Antibody Fv variants against an S4 domain protein

The target is an RNA-binding S4 domain-containing protein from Bacillota: MNTVMIGIKTDFIKLDQFLKFAGIAESGSYAKMMILDGTVSVNGQICTQRGKKLYSDDIVEIEDYDEIFKVTKEEE

The starting Fv (chains H: and L:, each numbered sequentially; unprefixed residues are the target's): VH: QVQLVQSGAEVKKPGSSVKVSCKASGYDFDNGLISWVRQAPGQGLEWIGGIILINGKINYNAKFQGRVTITVDKSTTTAYMELSSLRSEDTAVYFCARNLNDRDKDSMWVWGQGTTVTVSS VL: DIQMTQSPSSLSASVGDRVTITCKASQSVGYFLAWYQQKPGKAPKFLIYAVSLRASGVPDRFSGSGSGTDFTLTISSLQPEDFATYFCQQSKGLPFTFGQGTKLEIK

This is the structural model for those sequences.
């Protein structure tokens, strides 16, 4: 199981924005569908809230993906 | 305050069915998911299945081989779990548990008080 | 199914002791590992999620660690209210599965 680090410059990113930013979802509509269908988990728990705030060290996983996505804070 | 209140204890004969209710009260019923978990006397926990409340997607543990049906009634904010073709090994305490999502805070788990189902001849 | 195996099955300890309970998954579960506490006649209580994150209201004497397939729950200084049965749970794959439990008893 591979962990992919996704760096953000802000304090947080919303889950639907994260899926687009990380290249997981090609559009906002696709990100919405993934989330509302219960295919996305945050910190080991299914999350159906598109607006869930993700902070540094939060873990996102998607059903059927081998990768785990970890939010990291970029240094400036 | 978010609560899950389950129906009362049941005594059943082998071959019959039981339907356990789980009344949710509090905020938005469409938030999160409800899972059903059982515990036989002196044993560990077994996941039966769950439902994602916003879209009704259901997953079942294949062990129950079509004997379980999970439903919700959004007008009464109540989830149901029905187990058919009961056997003595289905004797257990049945729990509903709810995972509530929040935009800012970590998810929260709320558990019902449990419903004892006894299957005996 | 992903099998979860706990060690030990039971444990006797005294108030103030440091206790370690382990959990092994039959395949990698990543960060989808939680710990529950259960007292007789009660529903399980959520303790730890995502391997190491404490649920709200859980004292800091409870900690979780591990990765991949091998996980540990540690209680740094046992209190009288900590005598209970502890379960690990994976939520990586369906069906979600629990360890068989570890009963922690007063010595």

Every structure and binding effect described here is predicted by computation, not measured.

1. H:Ile52 to His, H:Asp102 to Trp, L:Phe32 to Ser and L:Lys92 to Tyr yield a mutant predicted to grip the target less firmly than the starting template. In the template, the H:Asp102 backbone hydrogen-bonds to target Lys52, L:Phe32 covers Ser41, Gly44 and Glu61, and L:Lys92 meets Met1. The mutant cannot be placed reliably, so the cause stays open.

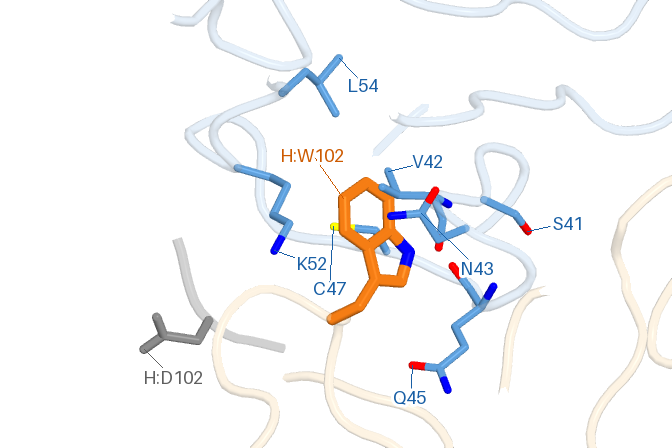
H:Asp102 to Trp laid onto the template's pose, with the old side chain gray, the new one orange, and target residues including Gln45 and Lys52 blue. Dashes in these pictures mark polar contacts in a single prediction; the discussion ignores those that don't recur across predictions.

2. Computed against the template, H:Asn99 to Leu is positive for binding. This CDR-H3 residue trades a hydrogen bond to target Gln45 for packing against Ile46. Covering that hydrophobic side chain probably pays more than the polar contact does. This mutant becomes the template.

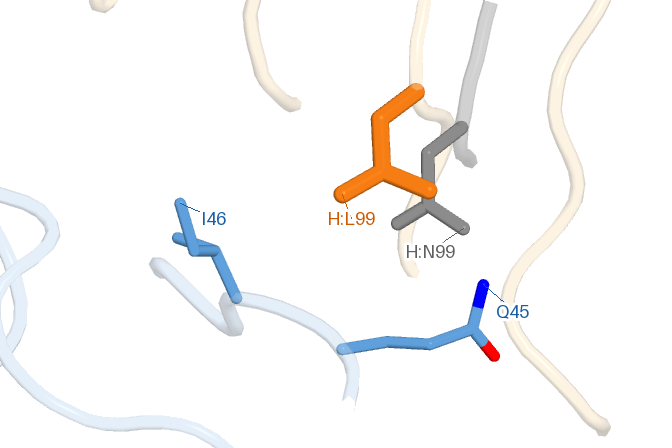
H:Asn99 to Leu beside target Gln45 and Ile46.

3. Introduced together, H:Asn55 to Asp, H:Asn101 to Asp, L:Phe32 to Trp and L:Ser91 to Lys severely compromise predicted affinity. In the template, H:Asn55 hydrogen-bonds to target Leu36 and Asp37, and H:Asn101 to Ile46 and Thr48. Aspartate lacks the amide's donor group and could repel Asp37, but no trustworthy structure emerges and no replacement is isolated.

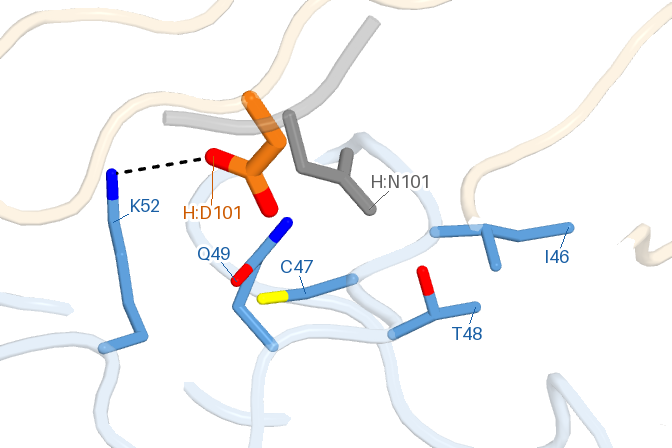
H:Asn101 to Asp with target Ile46, Cys47, Thr48 and Gln49.

4. H:Arg103 to Pro, H:Ser107 to Pro, L:Gly30 to Ser and L:Leu94 to Ile yield a binder modelled to grip far more firmly. H:Pro103 keeps the contact with target Gly51 and the backbone hydrogen bond with Lys53, while H:Pro107 stays against Gln45, which now also bonds to H:Trp109. L:Ser30 reaches Met1 and hydrogen-bonds to Glu61, whereas L:Ile94 makes no lasting contact. The prolines may stiffen CDR-H3 in its bound shape, though the credit belongs to the set. All four enter the template.

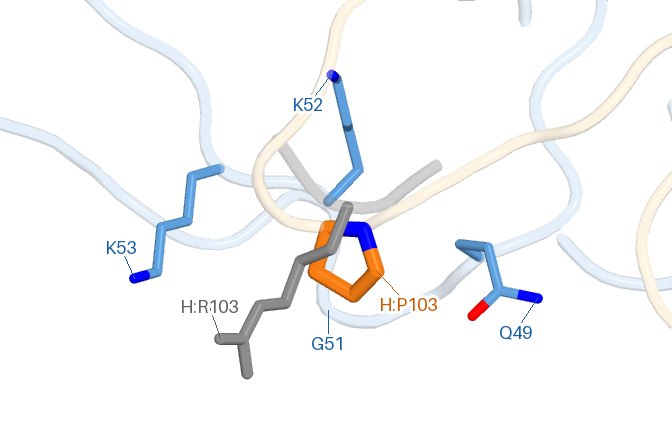
H:Arg103 to Pro near target Gln49, Gly51 and Lys53.

5. Reverting L:Ser30 to Gly computes as negative for binding. This CDR-L1 position gives up its hydrogen bond to target Glu61 and most of its contact with Met1. L:Tyr31 picks up Glu61, apparently without making up the difference in this background, so the template keeps serine.

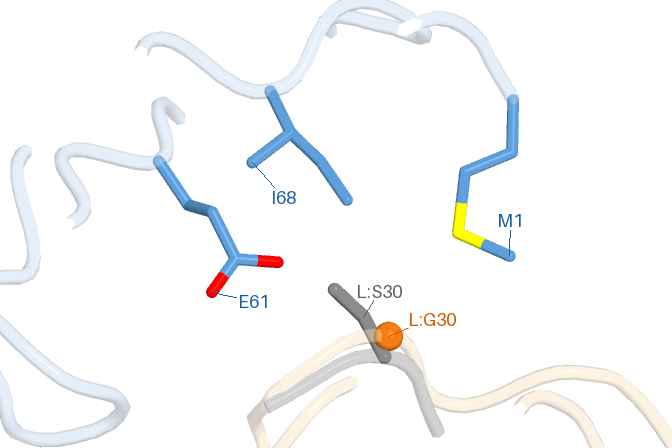
L:Ser30 to Gly with target Met1, Glu61 and Ile68.

6. H:Leu99 to Thr gives a predicted affinity that is badly compromised. Threonine loses the packing with target Ile46 and only grazes Gln45, and CDR-H2 loses its hydrogen bonds to Asp37. Together with mutant 2, this suggests that the position needs nonpolar reach toward Ile46.

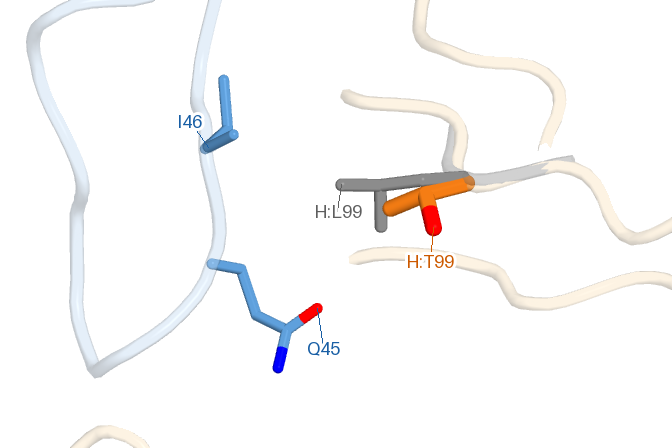
H:Leu99 to Thr beside target Gln45 and Ile46.

7. H:Trp109 to Val yields a binder expected to hold the target less firmly than the template. The indole in CDR-H3 hydrogen-bonds to target Gln45, which the short, nonpolar valine side chain cannot do. H:Asn101 also loses a bond to Thr48 and H:Pro103 slips off Gly51, so tryptophan may help support the loop.

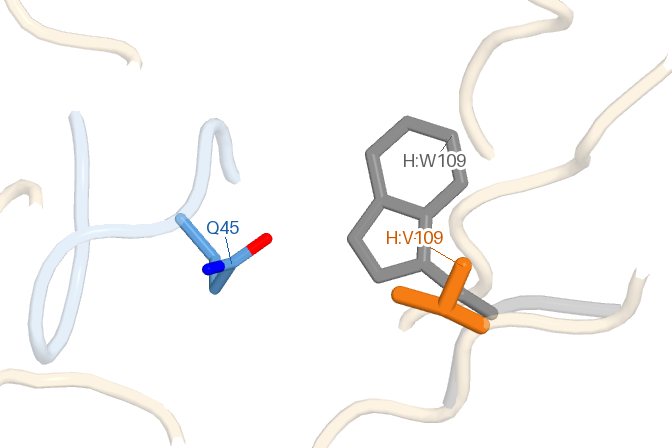
H:Trp109 to Val next to target Gln45.

8. For H:Asn31 to Thr, H:Ile54 to Met, H:Trp109 to Tyr and L:Tyr31 to Val, the computed outcome is strongly negative. The template sets H:Ile54 against target Leu36, H:Trp109 against Gln45, and L:Tyr31 across Ile59 and Ile68. Disturbing any of these could matter, but the mutant's binding mode is too uncertain to tell.

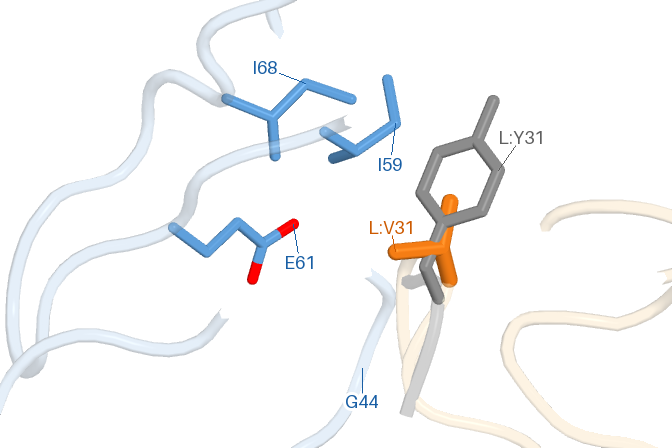
L:Tyr31 to Val near target Ile59, Glu61 and Ile68.

9. With L:Phe32 to Asn, predicted affinity is about conserved. The CDR-L1 ring's packing over target Ser41, Gly44 and Glu61 gives way to a hydrogen bond with Glu61, which also gains a salt bridge from L:Lys92. Polar contacts seem able to stand in for the ring here. The template is unchanged.

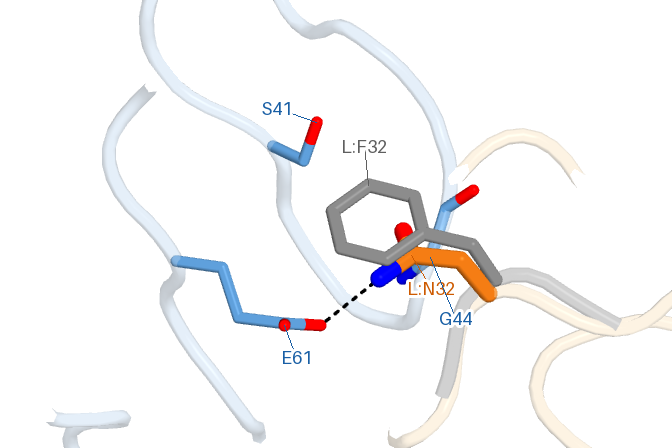
L:Phe32 to Asn with target Ser41, Gly44 and Glu61.

10. H:Asn31 to Leu, H:Pro103 to Ala, H:Asp104 to Tyr and L:Leu53 to Ser yield a much looser modelled grip. Target Lys53 loses both its backbone hydrogen bond with H:Pro103 and its salt bridge with H:Asp104, and L:Ser53 does not keep leucine's contact with Asn43. Position H:31 stays peripheral. Releasing Lys53 is a plausible cause, though it is not tested separately.

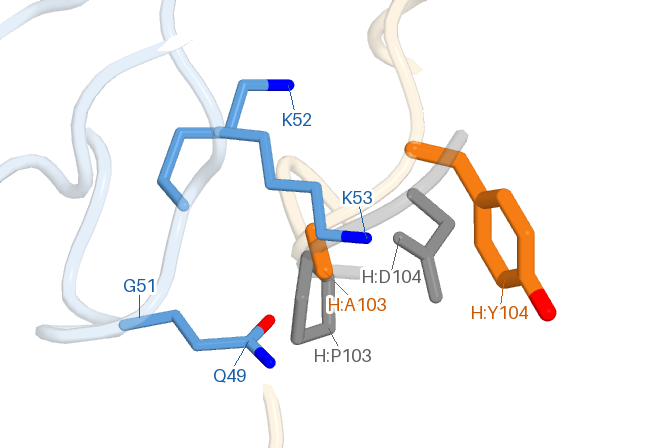
H:Pro103 to Ala and H:Asp104 to Tyr along target Gly51, Lys52 and Lys53.

11. Computed against the template, H:Trp109 to His with L:Tyr49 to Asn is strongly negative for binding. Histidine still hydrogen-bonds to target Gln45, and the framework asparagine swaps tyrosine's packing against Asn43 for bonds to Gln45 and the Asn43 backbone. Contacts with Gly44 and Gly51 disappear elsewhere. The new hydrogen bonds apparently cannot replace what the large aromatic rings provide.

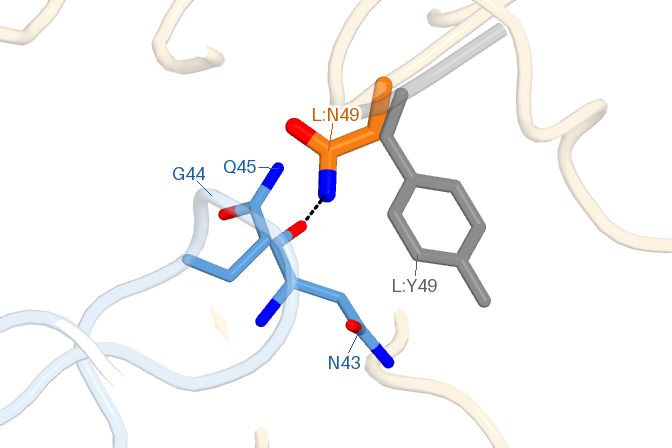
L:Tyr49 to Asn beside target Asn43, Gly44 and Gln45.

12. Introduced alone, L:Ala50 to Ile sharply reduces predicted affinity. The CDR-L2 alanine rests against target Asn43, and no dependable complex is found with isoleucine. The likeliest reading is that a branched side chain has no room there.

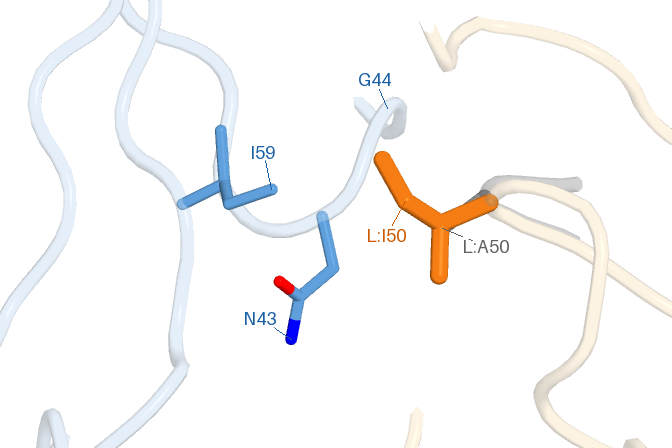
L:Ala50 to Ile near target Asn43, Gly44 and Ile59.

13. H:Asn55 to Thr, H:Asn101 to Glu, L:Tyr31 to His and L:Phe32 to Tyr yield a mutant predicted to grip less firmly. H:Thr55 touches target Leu36 without asparagine's hydrogen bonds, H:Glu101 holds Thr48 but loses the Ile46 backbone, and L:His31 only brushes Ile59 and Ile68. L:Tyr32 adds a bond to Ser41, which the combined losses seem to outweigh.

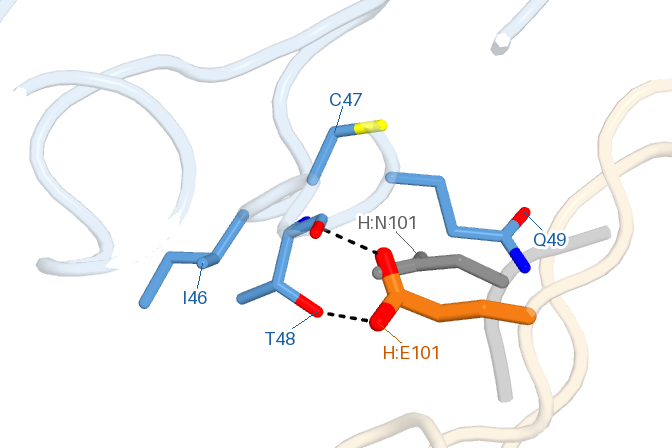
H:Asn101 to Glu with target Ile46, Cys47, Thr48 and Gln49.

14. L:Tyr31 to Leu comes out negative for computed binding. Tyrosine spans target Ile59 and Ile68, while leucine reaches only Ile59, and neighbouring L:Ser30 loses Met1. Hydrophobicity alone seems insufficient without the breadth to cover this patch.

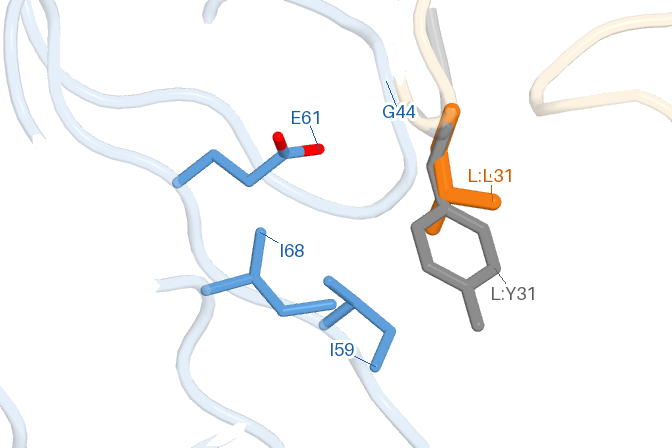
L:Tyr31 to Leu facing target Ile59 and Ile68.

15. L:Phe96 to Trp gives an improved predicted affinity. Either CDR-L3 ring only skims target Ile46, and hydrogen bonds to the Asp37 and Gly44 backbones are lost elsewhere, so the contacts do not explain the gain. Tryptophan joins the template.

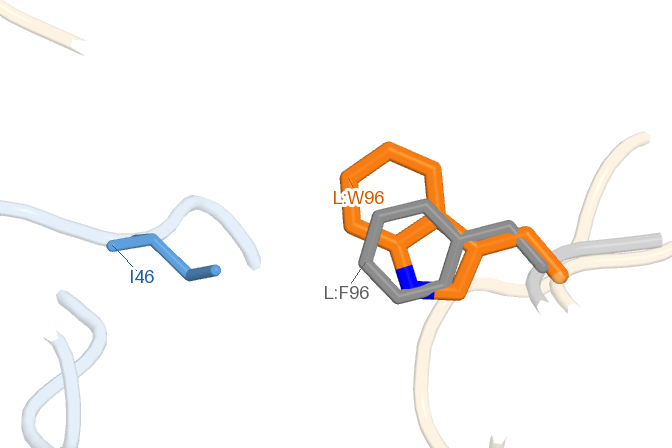
L:Phe96 to Trp near target Ile46.

16. L:Ser30 to Gly with L:Phe32 to Lys yields a binder predicted to grip more firmly than the template. Serine's bond to target Glu61 goes, but L:Lys32 lies against Gly44 and Glu61, the L:Tyr31 backbone bonds to Glu61, and L:Ser28 meets Met1. Since glycine alone is unfavorable in mutant 5, lysine's charge near Glu61 may be helping, although no salt bridge appears and lysine is never tested alone. Both replacements are kept.

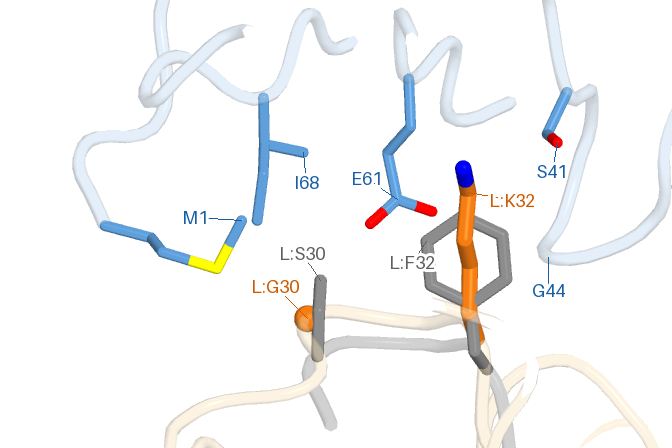
L:Phe32 to Lys and L:Ser30 to Gly with target Met1, Gly44 and Glu61.

Mutant 16 is the best overall, predicted to bind far better than the starting Fv. It differs from the start by H:Leu99, H:Pro103, H:Pro107, L:Lys32, L:Ile94 and L:Trp96, and in its confidently modelled interface L:Trp96 does settle against target Ile46.

Its sequence: VH: QVQLVQSGAEVKKPGSSVKVSCKASGYDFDNGLISWVRQAPGQGLEWIGGIILINGKINYNAKFQGRVTITVDKSTTTAYMELSSLRSEDTAVYFCARLLNDPDKDPMWVWGQGTTVTVSS VL: DIQMTQSPSSLSASVGDRVTITCKASQSVGYKLAWYQQKPGKAPKFLIYAVSLRASGVPDRFSGSGSGTDFTLTISSLQPEDFATYFCQQSKGIPWTFGQGTKLEIK

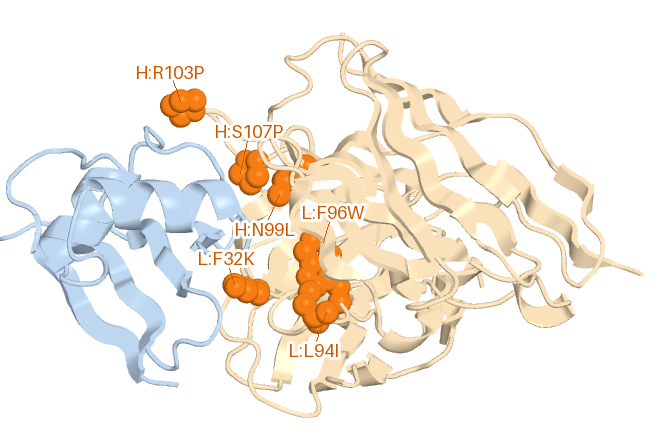
The whole final complex, with the target pale blue, the binder pale orange, and side chains that differ from the start as orange spheres.

For this target, the predictions favor nonpolar cover for its isoleucines: leucine at H:99, alongside H:Leu33 and L:Trp96, on Ile46, and a broad tyrosine at L:31 across Ile59 and Ile68. Around target Asn43 and Gln45, they favor large aromatics at H:109 and probably L:49, with a small residue at L:50.

The favored designs also keep asparagines at H:55 and H:101 for hydrogen bonds to the target backbone, aspartate at H:104 opposite Lys53, and prolines at H:103 and H:107, although these positions are only varied in combinations. Near target Glu61, L:32 accepts phenylalanine or asparagine, and does best as lysine paired with glycine at L:30.

The predictions argue against short polar residues at H:99, bulk at L:50, and smaller side chains at L:31 or H:109, and they caution against treating an extra hydrogen bond as a sure substitute for lost packing.